# Fitting a Minibinder to a Helical Surface of a DeoR-Type Protein

The binder covers neighboring helices of an HTH deoR-type domain-containing protein from *Dactylosporangium*, where a leucine-rich strip runs between charged side chains. All structures and binding outcomes here come from computation rather than experiment.

Target sequence: MATSLLPSVRHQRILELLAQREFVTITDIREATGASLATTQRDLASLARSGALTRLHGGATRPPAPRGETRLLAACLARGRHALDRHDITAVEDALHQALAACERLRRTSARR

Starting binder sequence: SEEEEAAFFEAAEEEDEEAALIAINKFRRALKESGNLEEAWELLLEAFEQGISEDWFILFLRIFADALREIRKKKKKEDD

This is the structural model for those sequences.
Amino acid sequence: MATSLLPSVRHQRILELLAQREFVTITDIREATGASLATTQRDLASLARSGALTRLHGGATRPPAPRGETRLLAACLARGRHALDRHDITAVEDALHQALAACERLRRTSARR
Amino acid sequence: SEEEEAAFFEAAEEEDEEAALIAINKFRRALKESGNLEEAWELLLEAFEQGISEDWFILFLRIFADALREIRKKKKKEDD
Repeated sequence: MATSLLPSVRHQRILELLAQREFVTITDIREATGASLATTQRDLASLARSGALTRLHGGATRPPAPRGETRLLAACLARGRHALDRHDITAVEDALHQALAACERLRRTSARR
Repeated sequence: SEEEEAAFFEAAEEEDEEAALIAINKFRRALKESGNLEEAWELLLEAFEQGISEDWFILFLRIFADALREIRKKKKKEDD
């Protein structure tokens, strides 16, 4: 007698759990969504495919670091590629400088130091 | 074992440095010898996706930006 939630609602609840915890178990997810094991596995596969989480044995974790700086770096590279396709050298150079700034911020927050 | 992992990380770090040197030299050739900006961009993306260190990636970015600045300087001079 389970009341099924829509996929979008289940996905939002899974992501809300990950906002509170670094790792959530399949049991945690099933309790939060009311979904079957099979449905939960499909939800995790779908969310992992979209990059919203990383599947691990027995559950899920937040995707490896797109921190703000990493996301900004990726955006800068995407803009630079688009500018290169348009042959806009000035925009390519601007994108590289913005990417450089983002990468330098990422280095400051990296555990490598 | 933690000792085994530490030794592995040391070897991987040296291998990463050698791989980074090979990658940066290939990148310099694409910019300098062929002037193929698309190839240079693809090499930049490969380095990013392969997880090259931030220090090395910053070097890629600086080299690329400098090359573009030189292209712009030459074009401005010709337009004068």

The 80-residue minibinder meets this surface with its second and third helices. Each step mutates the working design, the best so far, and only predicted improvements are carried forward.

## Step 1: Leucine 37 to histidine, leucine 61 to methionine

Against the working design, this pair is predicted to bind far more weakly. Originally, binder Leu37 rests on target Leu84, and binder Leu61 on target Ala99 and Leu100. The variant cannot be placed reliably, and either mutation could be responsible.

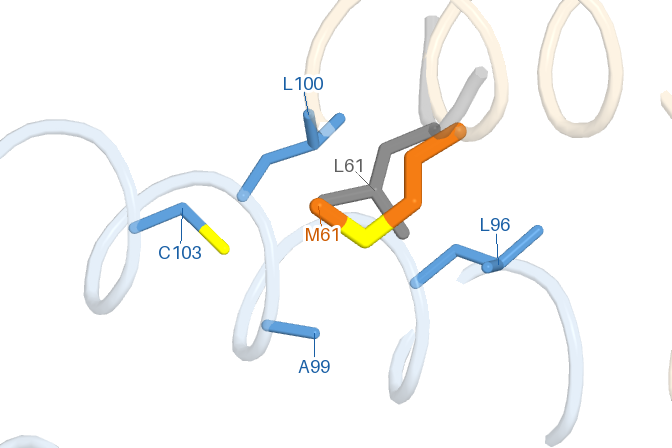
Leucine 61 to methionine is shown near target Leu96, Ala99, Leu100 and Cys103, with the old side chain gray, the new orange and target residues blue. Throughout, dashed lines are the polar contacts of just the one model drawn; the text goes by what most predictions agree on, which may be fewer bonds.

## Step 2: Leucine 37 to methionine, arginine 62 to leucine

For these mutations, predicted binding is lower. Binder Met37 reaches target Ile89 as well as Leu84. Binder Leu62 still touches target Leu100 but cannot form arginine's salt bridge to Glu104. That loss may matter, although the mutations are not separated and nearby packing also changes.

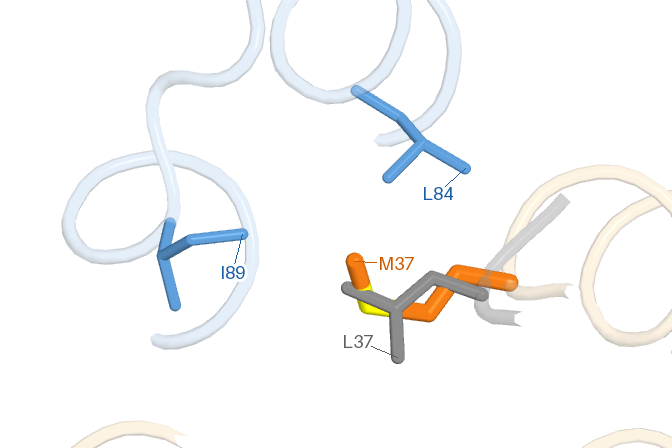
Leucine 37 to methionine appears beside target Leu84 and Ile89.

## Step 3: Glutamate 54 to valine, alanine 65 to asparagine

Together, these interface mutations have a roughly neutral influence on modelled binding. Binder Val54 keeps target Cys103 and Arg107 but loses Leu106, while position 65 trades packing against target Leu96 for a hydrogen bond to His97. Gains and losses may cancel.

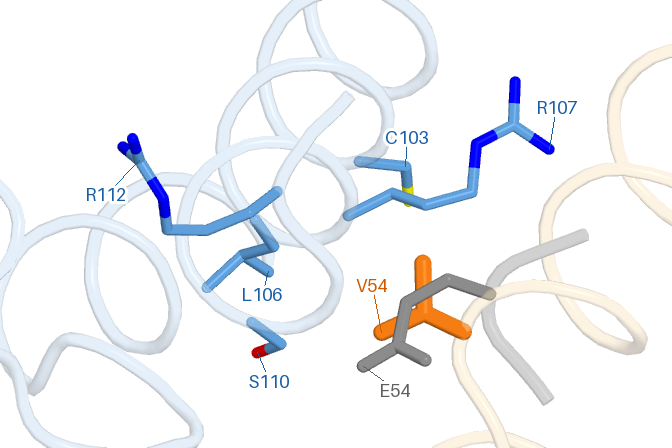
Glutamate 54 to valine appears with target Cys103, Leu106 and Arg107.

## Step 4: Arginine 72 to lysine

The lysine variant is predicted to bind about as well as the working design. Both side chains are long and positive, and both form a salt bridge with target Glu93.

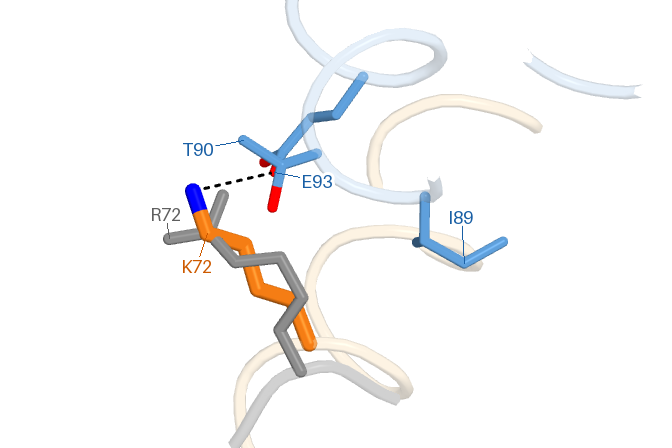
Arginine 72 to lysine is drawn with target Ile89, Thr90 and Glu93.

## Step 5: Glutamate 54 to alanine

Compared with the working design, alanine is computed to be about equivalent. It touches target Arg107 but gives up Cys103 and Leu106, and the binder shifts. Glutamate apparently contributes little net benefit here.

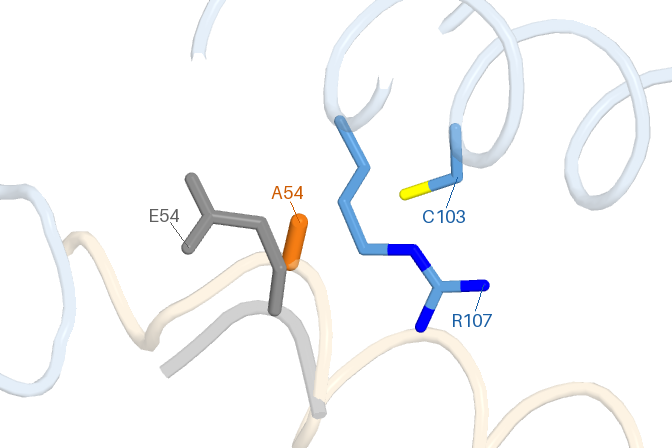
Glutamate 54 to alanine is shown near target Cys103 and Arg107, with the old binder overlaid on the new pose.

## Step 6: Phenylalanine 9 to leucine

For this mutation, predicted binding holds steady. Neither side chain, on the binder's first helix, makes lasting contact with the target.

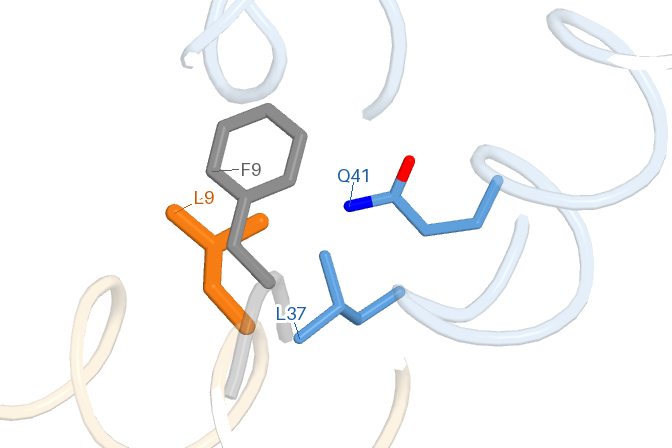
Phenylalanine 9 to leucine appears with the target's Leu37 and Gln41, the old binder superposed on the new pose.

## Step 7: Glutamate 54 to histidine

Histidine at this interface position favors predicted binding and joins the working design. Like glutamate, it lies against target Cys103, Leu106 and Arg107. Since alanine brings no gain, removing the negative charge seems insufficient; the flat ring may fit this patch better.

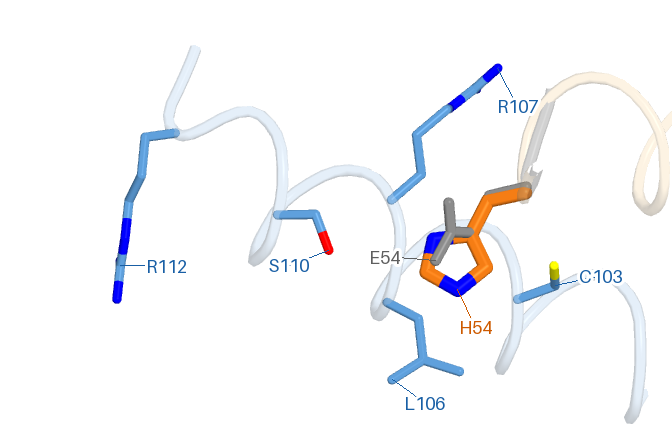
Glutamate 54 to histidine is drawn against target Cys103, Leu106 and Arg107.

## Step 8: Leucine 61 to isoleucine

Set against the working design, the isoleucine variant is a weaker predicted binder. It keeps target Ala99 and Leu100 and adds Leu96, but binder Ala65 loses its own contact with that leucine. Branching nearer the backbone may disturb how the helices nest.

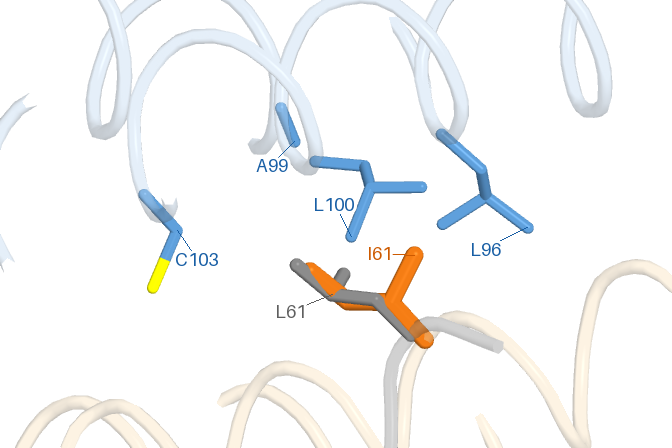
Leucine 61 to isoleucine appears among target Leu96, Ala99, Leu100 and Cys103.

## Step 9: Glutamate 5 to phenylalanine

Relative to the working design, modelled binding with phenylalanine is weaker. Neither residue at this first-helix position consistently touches the target, and binder Leu68 actually gains contact with target Leu96. The contacts do not explain the decline.

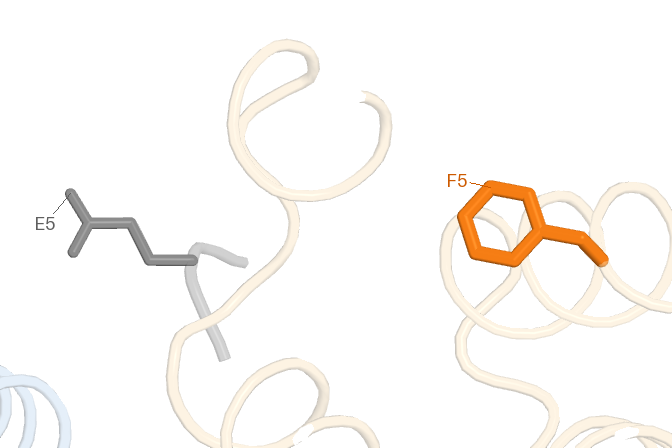
Glutamate 5 to phenylalanine is shown with the old binder overlaid on the new pose and no target residue near enough to draw.

## Step 10: Leucine 61 to tyrosine

For tyrosine, predicted binding is far lower. Leucine sits against target Ala99 and Leu100, whereas the variant yields no dependable arrangement. A bulky ring with a polar tip probably fits this nonpolar site poorly.

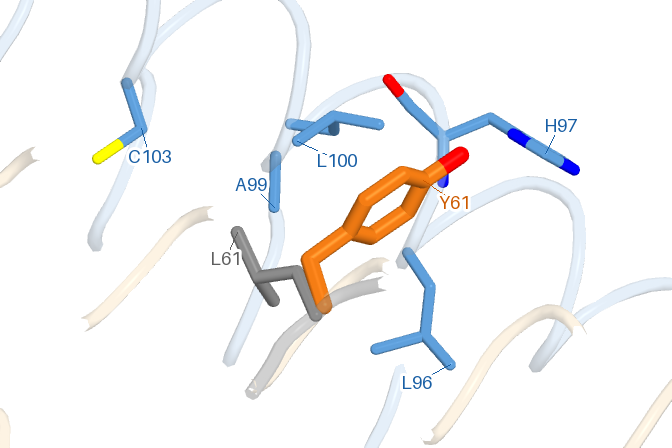
Leucine 61 to tyrosine is laid onto the earlier pose beside target Leu96, His97, Ala99, Leu100 and Cys103.

## Step 11: Alanine 65 to isoleucine

This mutation within the binding region favors computed binding and is kept. Alanine touches target Leu96, while isoleucine also reaches His97. The larger nonpolar side chain plausibly fills space that a methyl group leaves open.

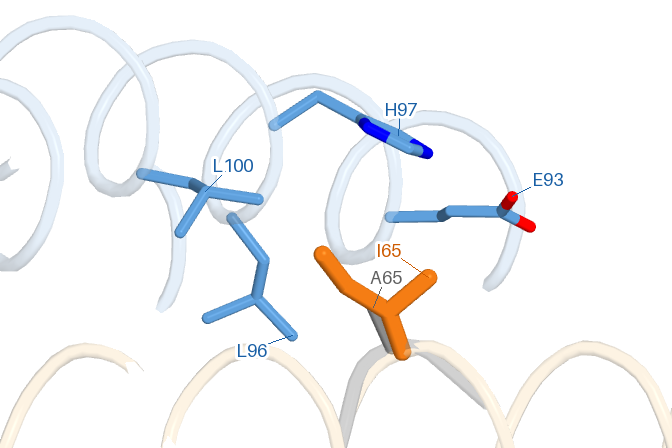
Alanine 65 to isoleucine appears with target Glu93, Leu96, His97 and Leu100.

## Step 12: Phenylalanine 64 to asparagine

The asparagine variant is expected to be a much weaker binder than the working design. Phenylalanine covers target Leu96, and after the mutation the binder's placement is uncertain. A small polar amide is likely a poor substitute for that hydrophobic ring.

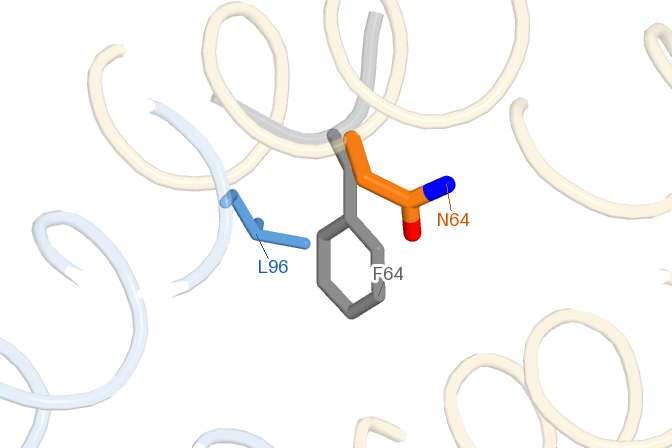
Phenylalanine 64 to asparagine is superposed on the earlier pose near target Leu96.

## Step 13: Leucine 37 to aspartate

Against the working design, aspartate gives weaker predicted binding. It still touches target Leu84, but holding a charge against a nonpolar side chain probably costs favorable interactions with water. Binder Arg62 no longer lies close to the like-charged target Arg107, yet this evidently does not compensate.

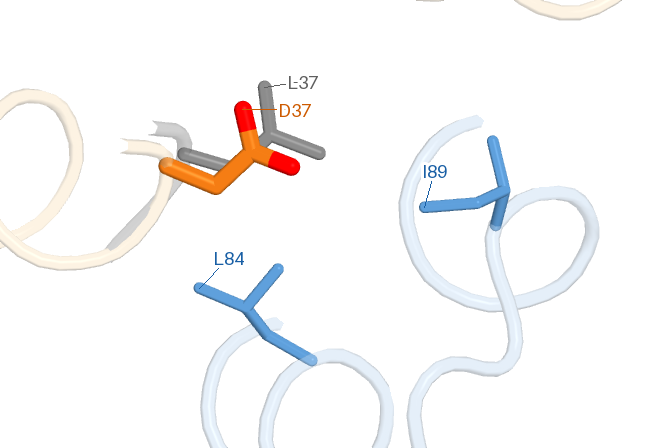
Leucine 37 to aspartate appears near target Leu84 and Ile89, with the old binder overlaid on the new pose.

## Step 14: Tryptophan 41 to tyrosine, aspartate 80 to glutamine

For this pair, predicted binding is higher, and both mutations are retained. Binder Tyr41 preserves tryptophan's packing against target Leu77, Gly80, Arg81, Leu84 and Leu96. It loses target Val92 but adds hydrogen bonding to the target backbone at Leu77 and Arg81. The binder's terminal residue 80 makes no persistent contact before or after, so tyrosine is the likelier contributor, though no variant isolates it.

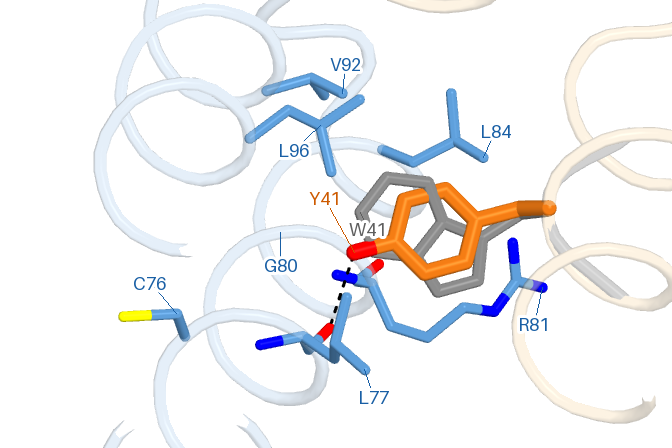
Tryptophan 41 to tyrosine is shown among target Leu77, Gly80, Arg81, Leu84, Val92 and Leu96, with the old binder superposed on the new pose.

## Step 15: Glutamate 5 to lysine, isoleucine 65 to glutamine

These mutations together disfavor modelled binding. Where isoleucine presses against target Leu96 and His97, glutamine only grazes them and Leu100, and binder Arg69 loses its hydrogen bond to target His97. Looser packing is a plausible cause, but binder position 5, though still out of contact, is sensitive in step 9 and may contribute.

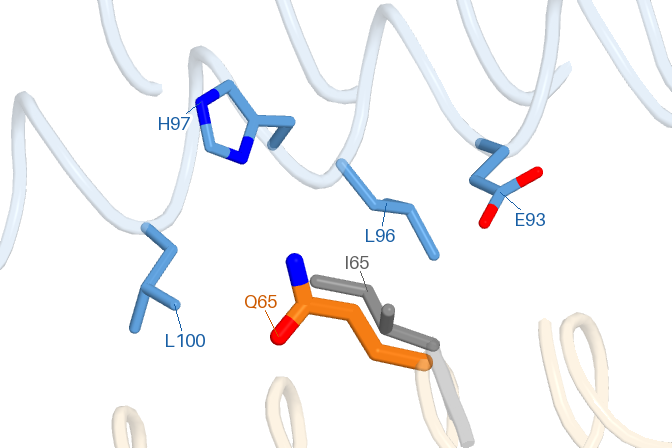
Isoleucine 65 to glutamine is drawn with target Glu93, Leu96, His97 and Leu100.

## Step 16: Glutamate 42 to aspartate, arginine 72 to lysine

This variant roughly matches the working design in predicted binding. Both charges are conserved, as are the respective salt bridges to target Arg81 and Glu93. Binder Lys72 also meets target Ile89, without evident benefit.

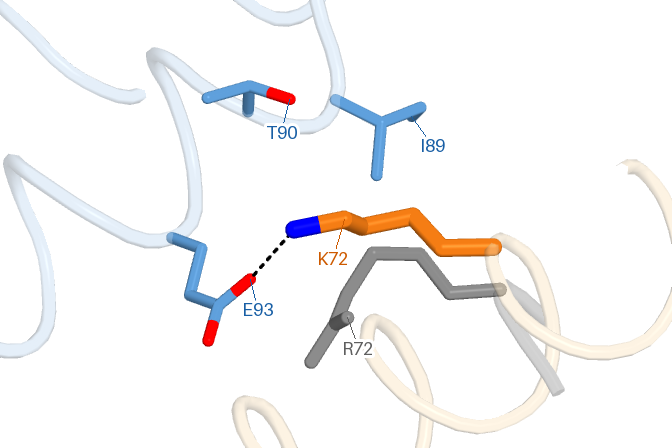
Arginine 72 to lysine appears beside target Ile89, Thr90 and Glu93.

## Step 17: Glutamate 38 to lysine

Compared with the working design, lysine is modelled as about equivalent. Glutamate only brushes target Arg81 and Leu84, whereas lysine settles against that leucine. This peripheral position seems to tolerate either charge.

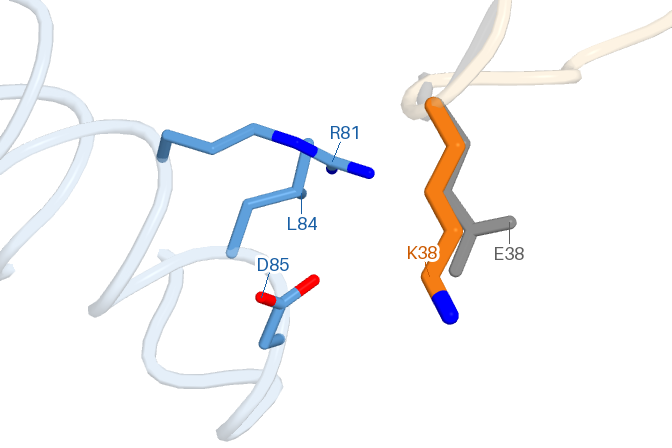
Glutamate 38 to lysine is shown with target Arg81, Leu84 and Asp85.

## Step 18: Glutamate 2 to aspartate, phenylalanine 57 to histidine

For these mutations, computed binding is essentially steady. Binder position 2 stays off the interface, and His57 keeps target Cys103 but loses Leu77. Packing also lapses between binder Tyr41 and target Leu77, and between binder Phe48 and target Ala74. The contacts leave this tolerance unexplained.

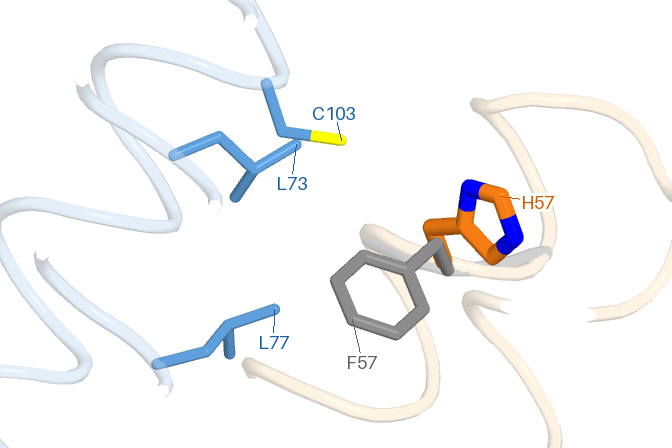
Phenylalanine 57 to histidine appears among target Leu73, Leu77 and Cys103.

## Step 19: Glutamine 50 to aspartate

This second-helix mutation has little influence on predicted binding. Neither residue steadily engages the target, although the binder shifts and its Tyr41 stops packing against target Leu77.

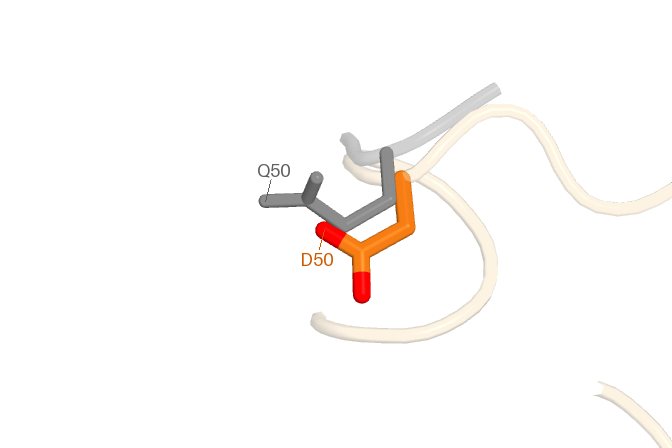
Glutamine 50 to aspartate is shown with no target residue close enough to draw.

## What the target wants from a binder

The best design is that of step 14, predicted to bind far better than the start, with a confidently modelled interface. It carries tryptophan 41 to tyrosine, glutamate 54 to histidine, alanine 65 to isoleucine and aspartate 80 to glutamine.

Final binder sequence: SEEEEAAFFEAAEEEDEEAALIAINKFRRALKESGNLEEAYELLLEAFEQGISHDWFILFLRIFIDALREIRKKKKKEDQ

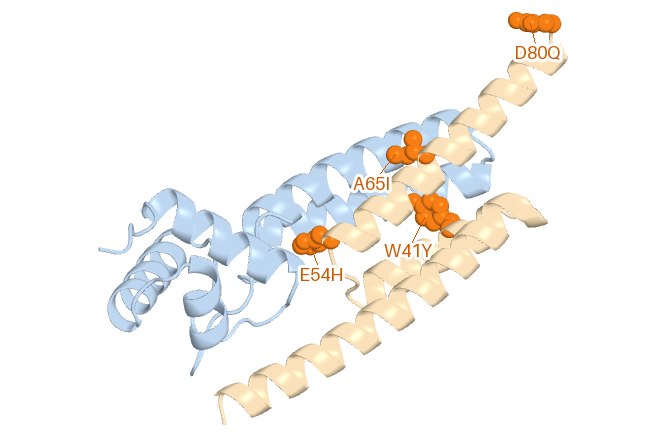
The final complex shows the target in pale blue, the binder in pale orange and the side chains changed from the start as orange spheres.

The predictions favor a closely fitted hydrophobic center, with binder Leu61, Phe64 and Ile65 over the target's Leu96 to Leu100 stretch, and binder Leu37 on target Leu84. Binder Leu45, Phe48, Ile58 and Leu68 extend this surface but remain untested. Histidine is favored at binder position 54 and, less certainly, tyrosine at 41, where a ring can both pack and hydrogen bond to the target backbone.

Around this center, the models pair acidic binder residues 42 and 55 with target Arg81 and Arg107, binder Arg62 with target Glu104, and basic binder residues 69 and 72 with target Glu93. Swaps that conserve charge at 42 and 72 are tolerated. In the binder, the predictions argue against a negative charge at 37, isoleucine or tyrosine at 61 and a small polar residue at 64, and more tentatively against removing the charge at 62 or placing glutamine at 65.